# Antibody changes at the interface with 5-hydroxyisourate hydrolase

The target is 5-hydroxyisourate hydrolase from Neoptera.

Target sequence: MNDIDVVKFNNRLSVIENHLNASTQFRQNIPITMASAKPPITTHVLDTSRGTPVTGLQVSLYKLIDGRWTYINEGVTNSDGRFGNFLERSDFTPGRYKLHYDVDRFFEARKQDTLYPFIEIVFDCRAPNDHYHVPLLLSPFGYTTYRGT

Starting antibody Fv, with heavy (HC) and light (LC) chains each numbered sequentially: VH: DVQLQESGPSLVKPSQTLSLTCSVTGDSVSLGPWSWIRKFPGNRLEYMGYVNFGGSTSYNPSLKSRISITRDTSKNQYYLDLNSVTTEDTATYYCANQNLGYWGQGTLVTVSA VL: DIVLTQSPATLSVTPGNSVSLSCRASQSVELQLHWYQQKSHESPRLLIKYASMRESGIPSRFSGSGSGTDFTLSINSVETEDFGMYFCQQSQDKPYTFGGGTKLEIK

Predicted starting complex, target first:
């Protein structure tokens, strides 16, 4: 591939990226930024017992630094059950991370019993430029997680 | 138990740099983010910016290139530098932790000739 | 920038009565809306986070509600120690912004 073909190819990728970013902003009600990459770590919480997104669930991110869990940031899941403003791409480094979900507080507000005081998901982020989406499929007495996209 | 304390001059002349220190006890400044907020006369609050655990910063665009937030992990302190001040920068300055659950006592800085 | 408009600017109340303070956002902040109290000569104090989650140590007479663009801080049976300024703050989009405040004063 010569230099001219590389330039034309990169220009077309930029146009496609802008369309995808605009579509993502519309569906997620997130402002568009022209050079914005996906946040490095995001989560999505679904209530499998009701088939609905989990809204208002407090989620906190930690990183393992020098043998200790270091608090990074927190938020609550939105109307789609999503949160991802944990960490700016510029602050992201490879390492071991933990998401903490305050499920007891969430279920208590709904007057539901649960097995879980909280749920923690520990995962390794090995690629500095990757996106790590961590879904949580949640019910009062069971949960599943996996790496999403 | 986290405690924050602002220190620095109470009077700064126009065009100079306003420099404040926040001393943190009960937590490590290396484990940020750590924020600066100011309250103008008339009770308007402005979130100025923060410094994160990786050393990166996020600043309010209204302050443009005038603001710098830095830290010294050996002293467990972080700092605000605001360049080229005017009388419009007269305010009470607060340092605070990330979730704004812990605030310093605030320090009034007056900008006047 | 997301503008937070608080109303009323001043609210006069007799102790023992209940009040509601309004915060309206210029665009949706979902649940990323927080409430602070500031008494004279004190630093701001976080009361309610994420629209409705009362911070530890805050009396149960304080409660928050709302989502999206319209939010309310309610104080049931106002006590003399509750007089002061109340601010809302959003953490949905940078820069984070505060409302102009509501002054709660004795009638």
């Amino acid at each position: 591939m010569n230099d001219i073909d590389v330039v034309k190819f990169n220009n077309r990728l930029s146009v496609i990226e802008n369309h995808l970013n605009a579509s993502t902003q519309f569906r997620q009600n997130i402002p568009i930024t022209m050079a914005s990459a996906k946040p490095p770590i995001t989560t999505h919480v679904l209530d499998t017992s009701r088939g609905t997104p989990v809204t208002g669930l407090q989620v906190s991110l930690y990183k393992l630094i020098d043998g200790r869990w270091t608090y990074i940031n927190e938020g609550v899941t939105n109307s789609d059950g999503r949160f991802g403003n944990f960490l700016e791409r510029s602050d992201f480094t490879p390492g071991r991370y933990k998401l903490h979900y305050d499920v007891d507080r969430f279920f208590e507000a709904r007057k539901q019993d649960t097995l879980y005081p909280f749920i923690e998901i520990v995962f390794d982020c090995r690629a500095p430029n990757d996106h790590y989406h961590v879904p949580l499929l949640l019910s009062p007495f069971g949960y599943t997680t996996y790496r999403g996209t | 138990d986290v405690q924050l304390q602002e220190s620095g001059p109470s009077l700064v002349k126009p065009s100079q740099t306003l420099s404040l220190t926040c001393s943190v006890t009960g937590d490590s400044v290396s484990l940020g983010p750590w924020s600066w907020i100011r309250k103008f006369p008339g009770n308007r609050l402005e979130y100025m910016g923060y410094v994160n655990f990786g050393g990166s910063t996020s600043y309010n665009p209204s302050l443009k290139s005038r603001i710098s937030i830095t830290r010294d992990t050996s002293k467990n302190q972080y700092y605000l530098d605001l360049n080229s001040v005017t009388t419009e920068d007269t305010a009470t300055y607060y340092c605070a932790n990330q979730n704004l659950g812990y605030w310093g006592q605030g320090t009034l800085v007056t900008v006047s000739a | 920038d997301i503008v937070l408009t608080q109303s009323p600017a001043t609210l006069s109340v007799t102790p023992g009565n209940s009040v509601s303070l309004s915060c309206r956002a210029s665009q949706s902040v979902e649940l990323q809306l927080h409430w602070y109290q500031q008494k004279s000569h004190e630093s701001p104090r976080l009361l309610i986070k994420y629209a409705s989650m009362r911070e530890s140590g805050i009396p149960s007479r304080f409660s928050g509600s709302g989502s999206g663009t319209d939010f309310t801080l309610s104080i049931n049976s106002v006590e003399t120690e509750d007089f002061g300024m109340y601010f809302c703050q959003q953490s949905q989009d940078k820069p984070y912004t505060f409302g102009g405040g509501t002054k709660l004063e004795i009638k």

Every structure and binding outcome here comes from computation, and none from measurement.

## Trial 1

Problem: HC Phe53 rests against target Ile65, Ile72 and Leu87, and HC Ser56 hydrogen-bonds to target Asp91. LC Tyr50 lies along target Glu74–Val76, hydrogen-bonding to Glu74, while LC Met53 meets target Gln58, Val76 and Arg105. With HC p.Phe53Tyr and p.Ser56Pro plus LC p.Tyr50Ser and p.Met53Lys, would the antibody lose grip?

Solution: Yes, its predicted grip loosens greatly, and no reliable pose emerges. Proline lacks serine's hydroxyl and serine lacks tyrosine's ring, but no change can be blamed individually. The starting design stays.

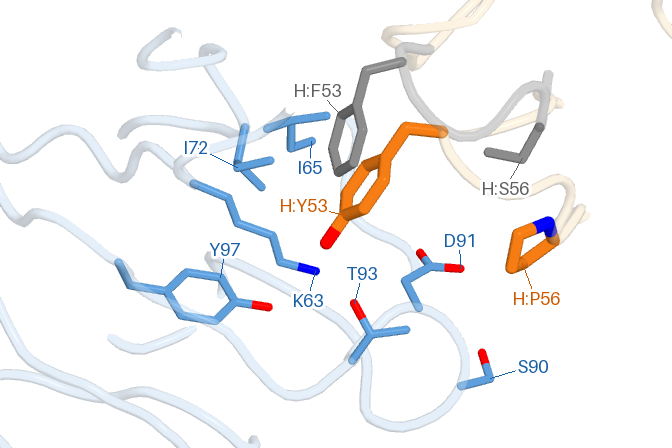
HC p.Phe53Tyr and p.Ser56Pro near target Ile65, Ile72 and Asp91, with old side chains gray, new ones orange and target residues blue. The close-ups each come from a single predicted structure, whose polar contacts are dashed; a bond that most other predictions lack is treated as absent in the text.

## Trial 2

Problem: LC Glu30, in CDR-L1, leans on target Asn78. What would you expect from LC p.Glu30Asp?

Solution: Expect roughly unchanged binding. The shorter acid still reaches Asn78, so length seems unimportant, although LC Tyr50 loses its hydrogen bond to target Glu74. The change is not kept.

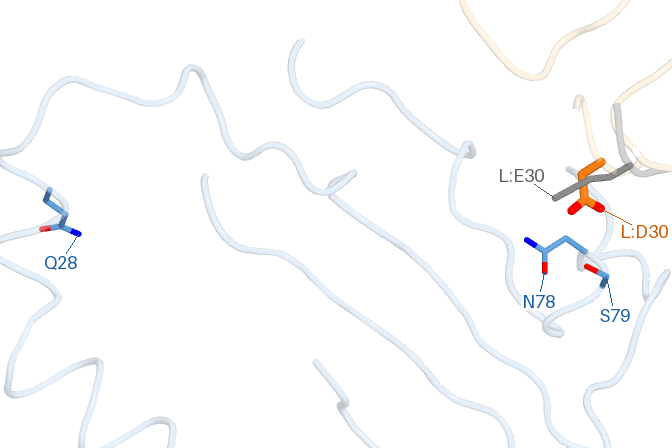
LC p.Glu30Asp beside target Asn78 and Ser79.

## Trial 3

Problem: LC Ser28 has no lasting contact, LC Leu31 and Tyr50 both meet target Val76, and LC Lys94 forms a salt bridge with target Glu88. Are LC p.Ser28Lys, p.Leu31Ile, p.Tyr50Ser and p.Lys94Arg together harmful or helpful?

Solution: Very harmful, the model predicts, and it cannot place the antibody with confidence. Removing the Tyr50 ring again is a plausible cause, though untested alone. All four are dropped.

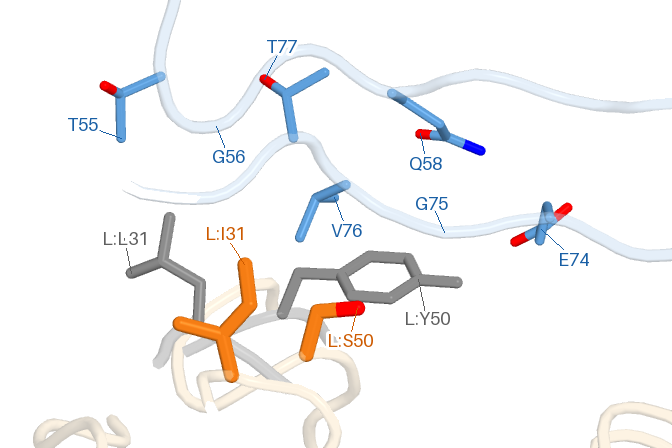
LC p.Tyr50Ser and p.Leu31Ile near target Glu74, Gly75 and Val76.

## Trial 4

Problem: LC Arg54, in CDR-L2, hydrogen-bonds through its backbone to target Arg105. Any binding penalty from LC p.Arg54His?

Solution: None is predicted, and no bonus either. Histidine keeps the bond, presumably because it needs only the main chain. Arginine stays.

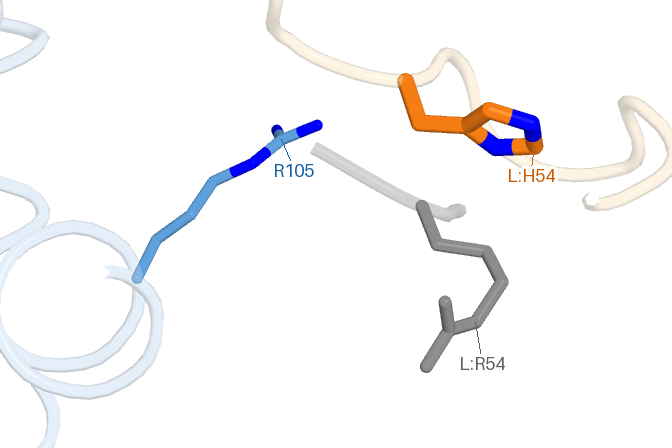
LC p.Arg54His beside target Arg105.

## Trial 5

Problem: HC Pro33 grazes target Ile72, HC Tyr50 grazes target Glu88, and HC Gln98 brushes target Ile72 and Asn73. LC Leu31 sits against target Val76. Would HC p.Pro33Thr, p.Tyr50Asp and p.Gln98Lys with LC p.Leu31Ile loosen the grip?

Solution: Yes, sharply in the prediction, which yields no trustworthy pose. An aspartate near Glu88 could be repelled, but the cause is unresolved. Nothing is carried forward.

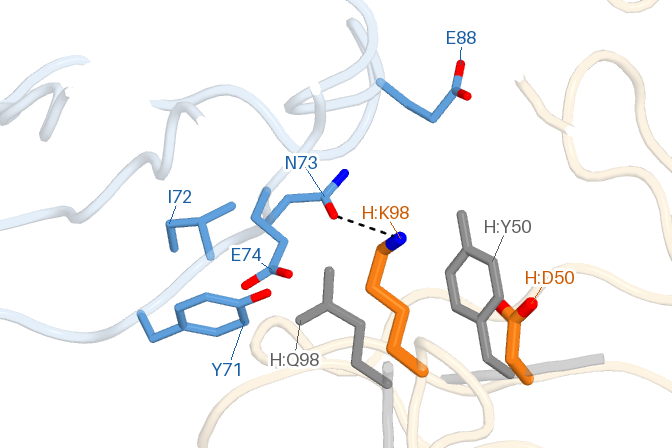
HC p.Gln98Lys and p.Tyr50Asp near target Ile72, Asn73 and Glu88.

## Trial 6

Problem: HC Gly32 and LC Ser28 make no consistent contact, HC Gln98 brushes target Ile72 and Asn73, and LC Leu31 meets target Val76. What would you expect from HC p.Gly32Asp and p.Gln98Glu with LC p.Ser28Arg and p.Leu31Ile?

Solution: Expect much weaker binding, with no dependable pose. LC Ile31 recurs in three such combinations, so its branching near the backbone may fit poorly, but the accompanying changes could equally be responsible. The starting design remains the best design so far.

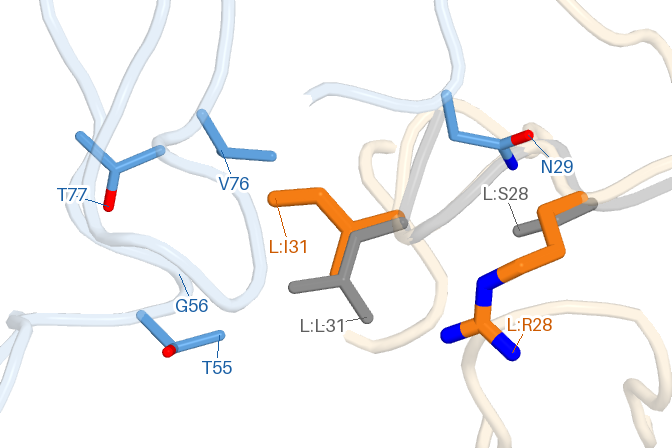
LC p.Leu31Ile and p.Ser28Arg, laid onto the earlier design's pose, near target Asn29, Thr55 and Val76.

## Trial 7

Problem: LC Met53, in CDR-L2, lies against target Gln58, Val76 and Arg105. Is LC p.Met53Tyr harmful or helpful?

Solution: Neither, according to the model. Tyrosine keeps Gln58 and Arg105 and hydrogen-bonds to the backbone of target Gly56. However, it leaves Val76, and LC Gln32 loses its hydrogen bond to that residue's backbone. Gains and losses may cancel, and methionine stays.

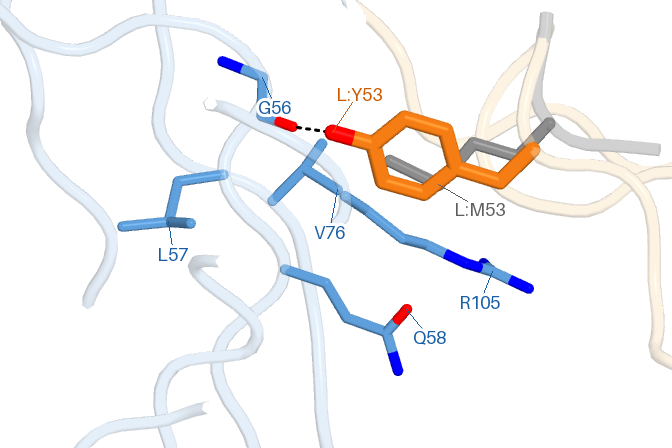
LC p.Met53Tyr among target Gly56, Gln58, Val76 and Arg105.

## Trial 8

Problem: HC Gly54, in CDR-H2, has no stable contact with the target. Any binding penalty from HC p.Gly54Val?

Solution: None; it is a large predicted bonus. Valine nestles against target Asp91 as HC Asn52 eases away from it. HC Leu31 gains a main-chain hydrogen bond with target Tyr71, HC Phe53 reaches target Thr70, and LC Tyr50 reaches target Gln58, although LC Gln32 loses its bond to target Val76. Valine probably fills a gap and steadies a flexible loop. This becomes the best design so far.

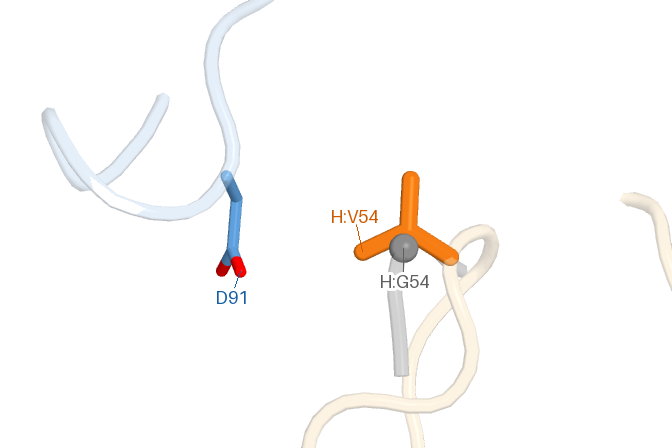
HC p.Gly54Val beside target Asp91.

## Trial 9

Problem: LC Arg54 holds target Arg105 by a backbone hydrogen bond. If the LC p.Arg54Leu variant were made, would it lose grip?

Solution: No, its modelled grip stays about the same. The bond survives with leucine as with histidine, suggesting that this side chain matters little. The change is set aside.

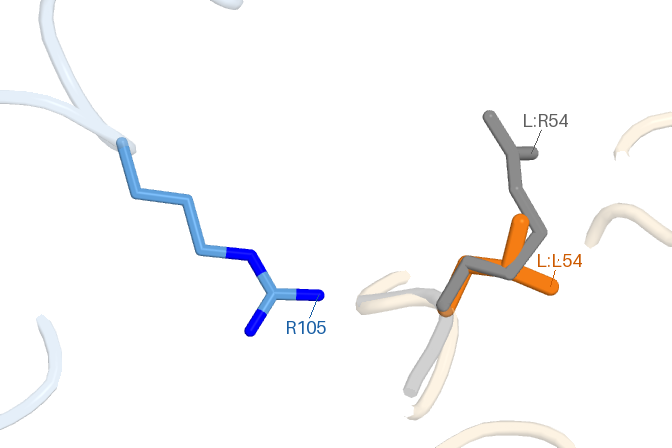
LC p.Arg54Leu beside target Arg105.

## Trial 10

Problem: LC Gln32, in CDR-L1, now only skims target Gly75, Val76 and Phe83. What would you expect from LC p.Gln32Glu?

Solution: Expect much the same binding. Glutamate has a similar shape and makes the same faint contacts, and these uncharged neighbours offer its charge no partner. Glutamine stays.

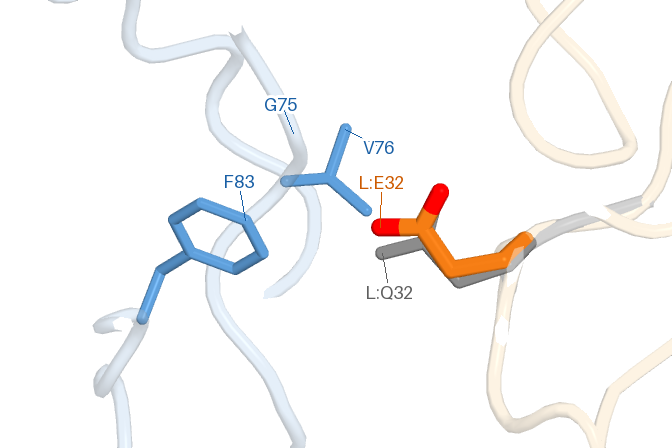
LC p.Gln32Glu near target Gly75, Val76 and Phe83.

## Trial 11

Problem: LC Leu31, in CDR-L1, makes a nonpolar contact with target Val76. Is LC p.Leu31Phe harmful or helpful?

Solution: Harmful, by the prediction. The ring keeps Val76 and adds target Thr55 and Asn78, so the contacts do not explain the decline. Touching more of the target need not mean fitting it better. Leucine stays.

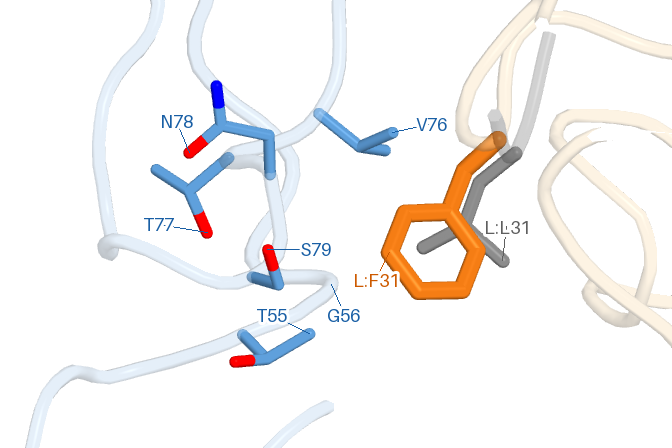
LC p.Leu31Phe among target Thr55, Val76 and Asn78.

## Trial 12

Problem: HC Leu31, in CDR-H1, rests against target Arg68 and Thr70 and shares a main-chain hydrogen bond with target Tyr71. Any binding penalty from HC p.Leu31Gln?

Solution: None; the model shows a bonus. Glutamine lies against Thr70 and Tyr71 and hydrogen-bonds to the Tyr71 backbone, while HC Gly32 takes up the main-chain pairing. An amide likely suits this strand's exposed backbone better than leucine's hydrocarbon. This is now the best design so far.

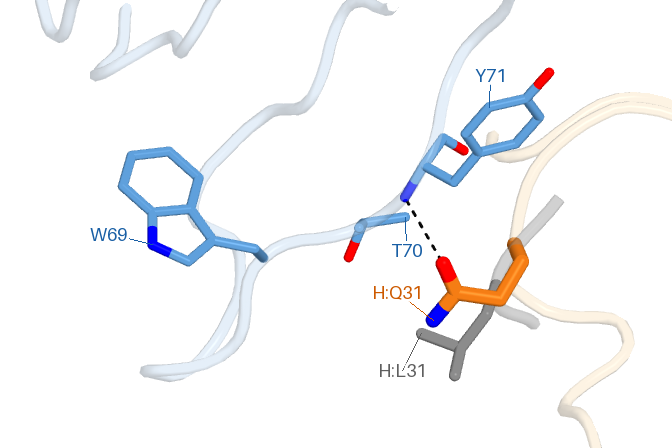
HC p.Leu31Gln near target Trp69, Thr70 and Tyr71, with the old binder laid onto the new pose.

## Trial 13

Problem: HC Leu100, in CDR-H3, makes no sustained contact. Would HC p.Leu100Lys cost the antibody grip?

Solution: No, its computed grip is about the same. Lysine reaches target Tyr71 and LC Lys49 gains a salt bridge with target Glu74, but HC Phe53 slips off target Ile65, perhaps offsetting the gains. The change is not adopted here.

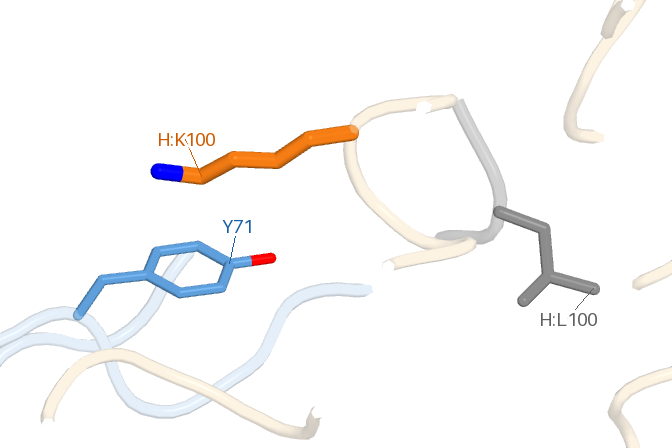
HC p.Leu100Lys beside target Tyr71, with the old binder laid onto the new pose.

## Trial 14

Problem: HC Val29 has no regular contact, HC Gln31 engages target Thr70 and Tyr71, and HC Pro33 grazes target Ile72. LC Gln32 skims target Gly75, Val76 and Phe83. What would you expect from HC p.Val29Ile, p.Gln31Ser and p.Pro33Ile with LC p.Gln32Tyr?

Solution: Expect little difference in binding, although the pose moves. LC Tyr32 presses against all three neighbours and hydrogen-bonds to the Val76 backbone, while the short HC Ser31 gives up glutamine's hydrogen bond. HC Gln98 gains Tyr71, but HC Phe53 leaves target Ile65 and LC Tyr50 leaves target Gln58. These effects may balance out, and none of the changes is kept.

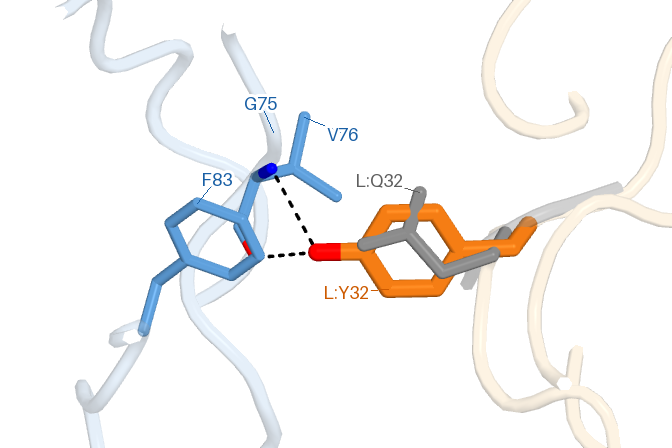
LC p.Gln32Tyr near target Gly75, Val76 and Phe83.

## Trial 15

Problem: HC Ser30 brushes target Thr70, and HC Ser58 has no persistent contact. HC Phe53 covers target Ile65, Thr70, Ile72 and Leu87, and LC Leu31 meets target Val76. Are HC p.Ser30Thr, p.Phe53Ser and p.Ser58Asn with LC p.Leu31Val harmful or helpful?

Solution: Very harmful to predicted binding, and the antibody sits differently. HC Ser53 hydrogen-bonds to the target Tyr71 backbone but abandons the hydrophobic patch, and the shorter LC Val31 hardly reaches Val76. Lost nonpolar contact is the likely cause, though no change is isolated. All are discarded.

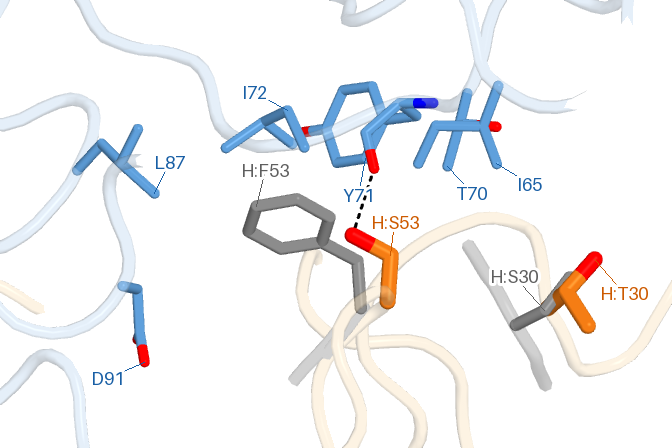
HC p.Phe53Ser and p.Ser30Thr near target Ile65, Thr70, Tyr71, Ile72 and Leu87.

## Trial 16

Problem: HC Ser30 brushes target Thr70, HC Gln98 and Leu100 have no lasting contact, and LC Gln32 skims target Gly75, Val76 and Phe83. Any binding penalty from HC p.Ser30Thr, p.Gln98Leu and p.Leu100Lys with LC p.Gln32Met?

Solution: None; a bonus is predicted. LC Met32 settles against Phe83, a good partner for a flexible nonpolar chain. HC Lys100 lies along target Tyr71, and both it and LC Lys49 form salt bridges with target Glu74. Lys49 also no longer sits close to the like charge of target Arg105. LC Glu30 gains a hydrogen bond to target Asn78, while HC Phe53 loses target Ile65. HC Thr30 touches only lightly, and HC Leu98 has no lasting contact.

Lys100 alone made little difference, so the credit belongs to the set, which becomes the best design so far.

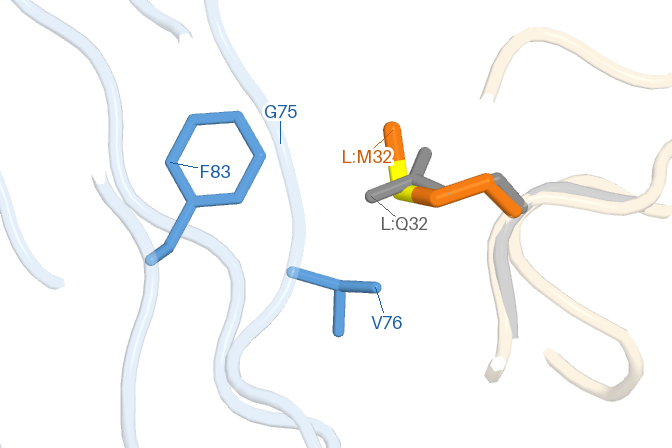
LC p.Gln32Met near target Gly75, Val76 and Phe83.

## Trial 17

Problem: LC Met53 now lies against target Gln58 and Arg105. Would the LC p.Met53Ile variant lose grip?

Solution: No, its predicted grip stays about the same. Isoleucine keeps only Arg105, the LC Lys49 salt bridge with target Glu74 disappears, and so does the LC Arg54 bond to Arg105. These contacts may contribute little individually. Methionine stays.

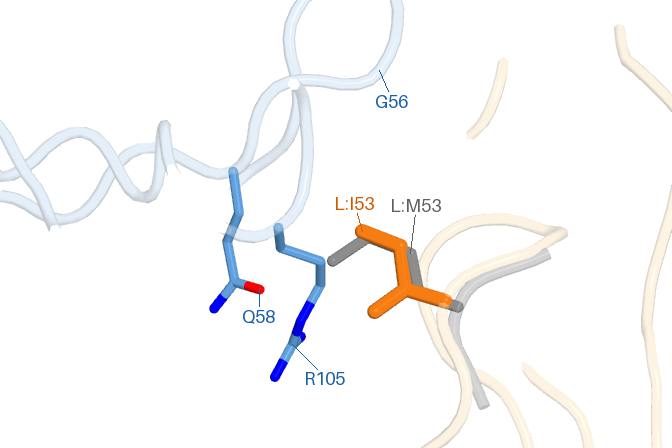
LC p.Met53Ile near target Gly56, Gln58 and Arg105.

## What the target wants

The overall best design comes from trial 16. It carries HC p.Ser30Thr, p.Leu31Gln, p.Gly54Val, p.Gln98Leu and p.Leu100Lys with LC p.Gln32Met. It is predicted to bind far better than the start, through a confidently modelled interface.

Final sequence: VH: DVQLQESGPSLVKPSQTLSLTCSVTGDSVTQGPWSWIRKFPGNRLEYMGYVNFVGSTSYNPSLKSRISITRDTSKNQYYLDLNSVTTEDTATYYCANLNKGYWGQGTLVTVSA VL: DIVLTQSPATLSVTPGNSVSLSCRASQSVELMLHWYQQKSHESPRLLIKYASMRESGIPSRFSGSGSGTDFTLSINSVETEDFGMYFCQQSQDKPYTFGGGTKLEIK

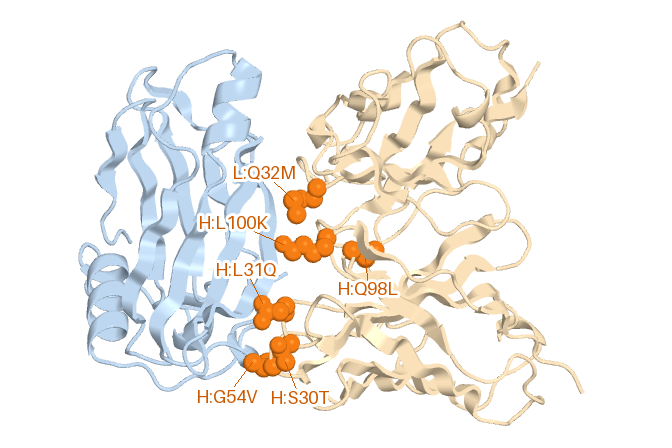
The final complex, with the target pale blue, the binder pale orange and side chains that differ from the start as orange spheres.

On the heavy chain, the predictions favor a compact nonpolar valine at HC 54 against target Asp91, flanked by hydrogen bonds from HC Asn52 and Ser56. They favor an amide at HC 31 for the target Tyr71 backbone, which HC Gly32 also binds. HC Phe53 supplies a ring for target Thr70, Ile72 and Leu87, and HC Asn99 hydrogen-bonds to target Tyr71 and Asn73.

On the light chain, the favored design keeps the LC Tyr50 ring over target Glu74–Val76, with nonpolar LC Met32 against target Phe83 and LC Glu30 beside target Asn78. Lysines meet the target's acids: HC Lys100 and LC Lys49 at Glu74, and LC Lys94 at Glu88. LC 30, 53 and 54 tolerate the single substitutions tried.

The predictions argue against phenylalanine at LC 31, where leucine is the safest choice. With less certainty, because these changes appear only in combinations, they also discourage isoleucine or valine there, and trading the rings of HC Phe53 or LC Tyr50 for serine.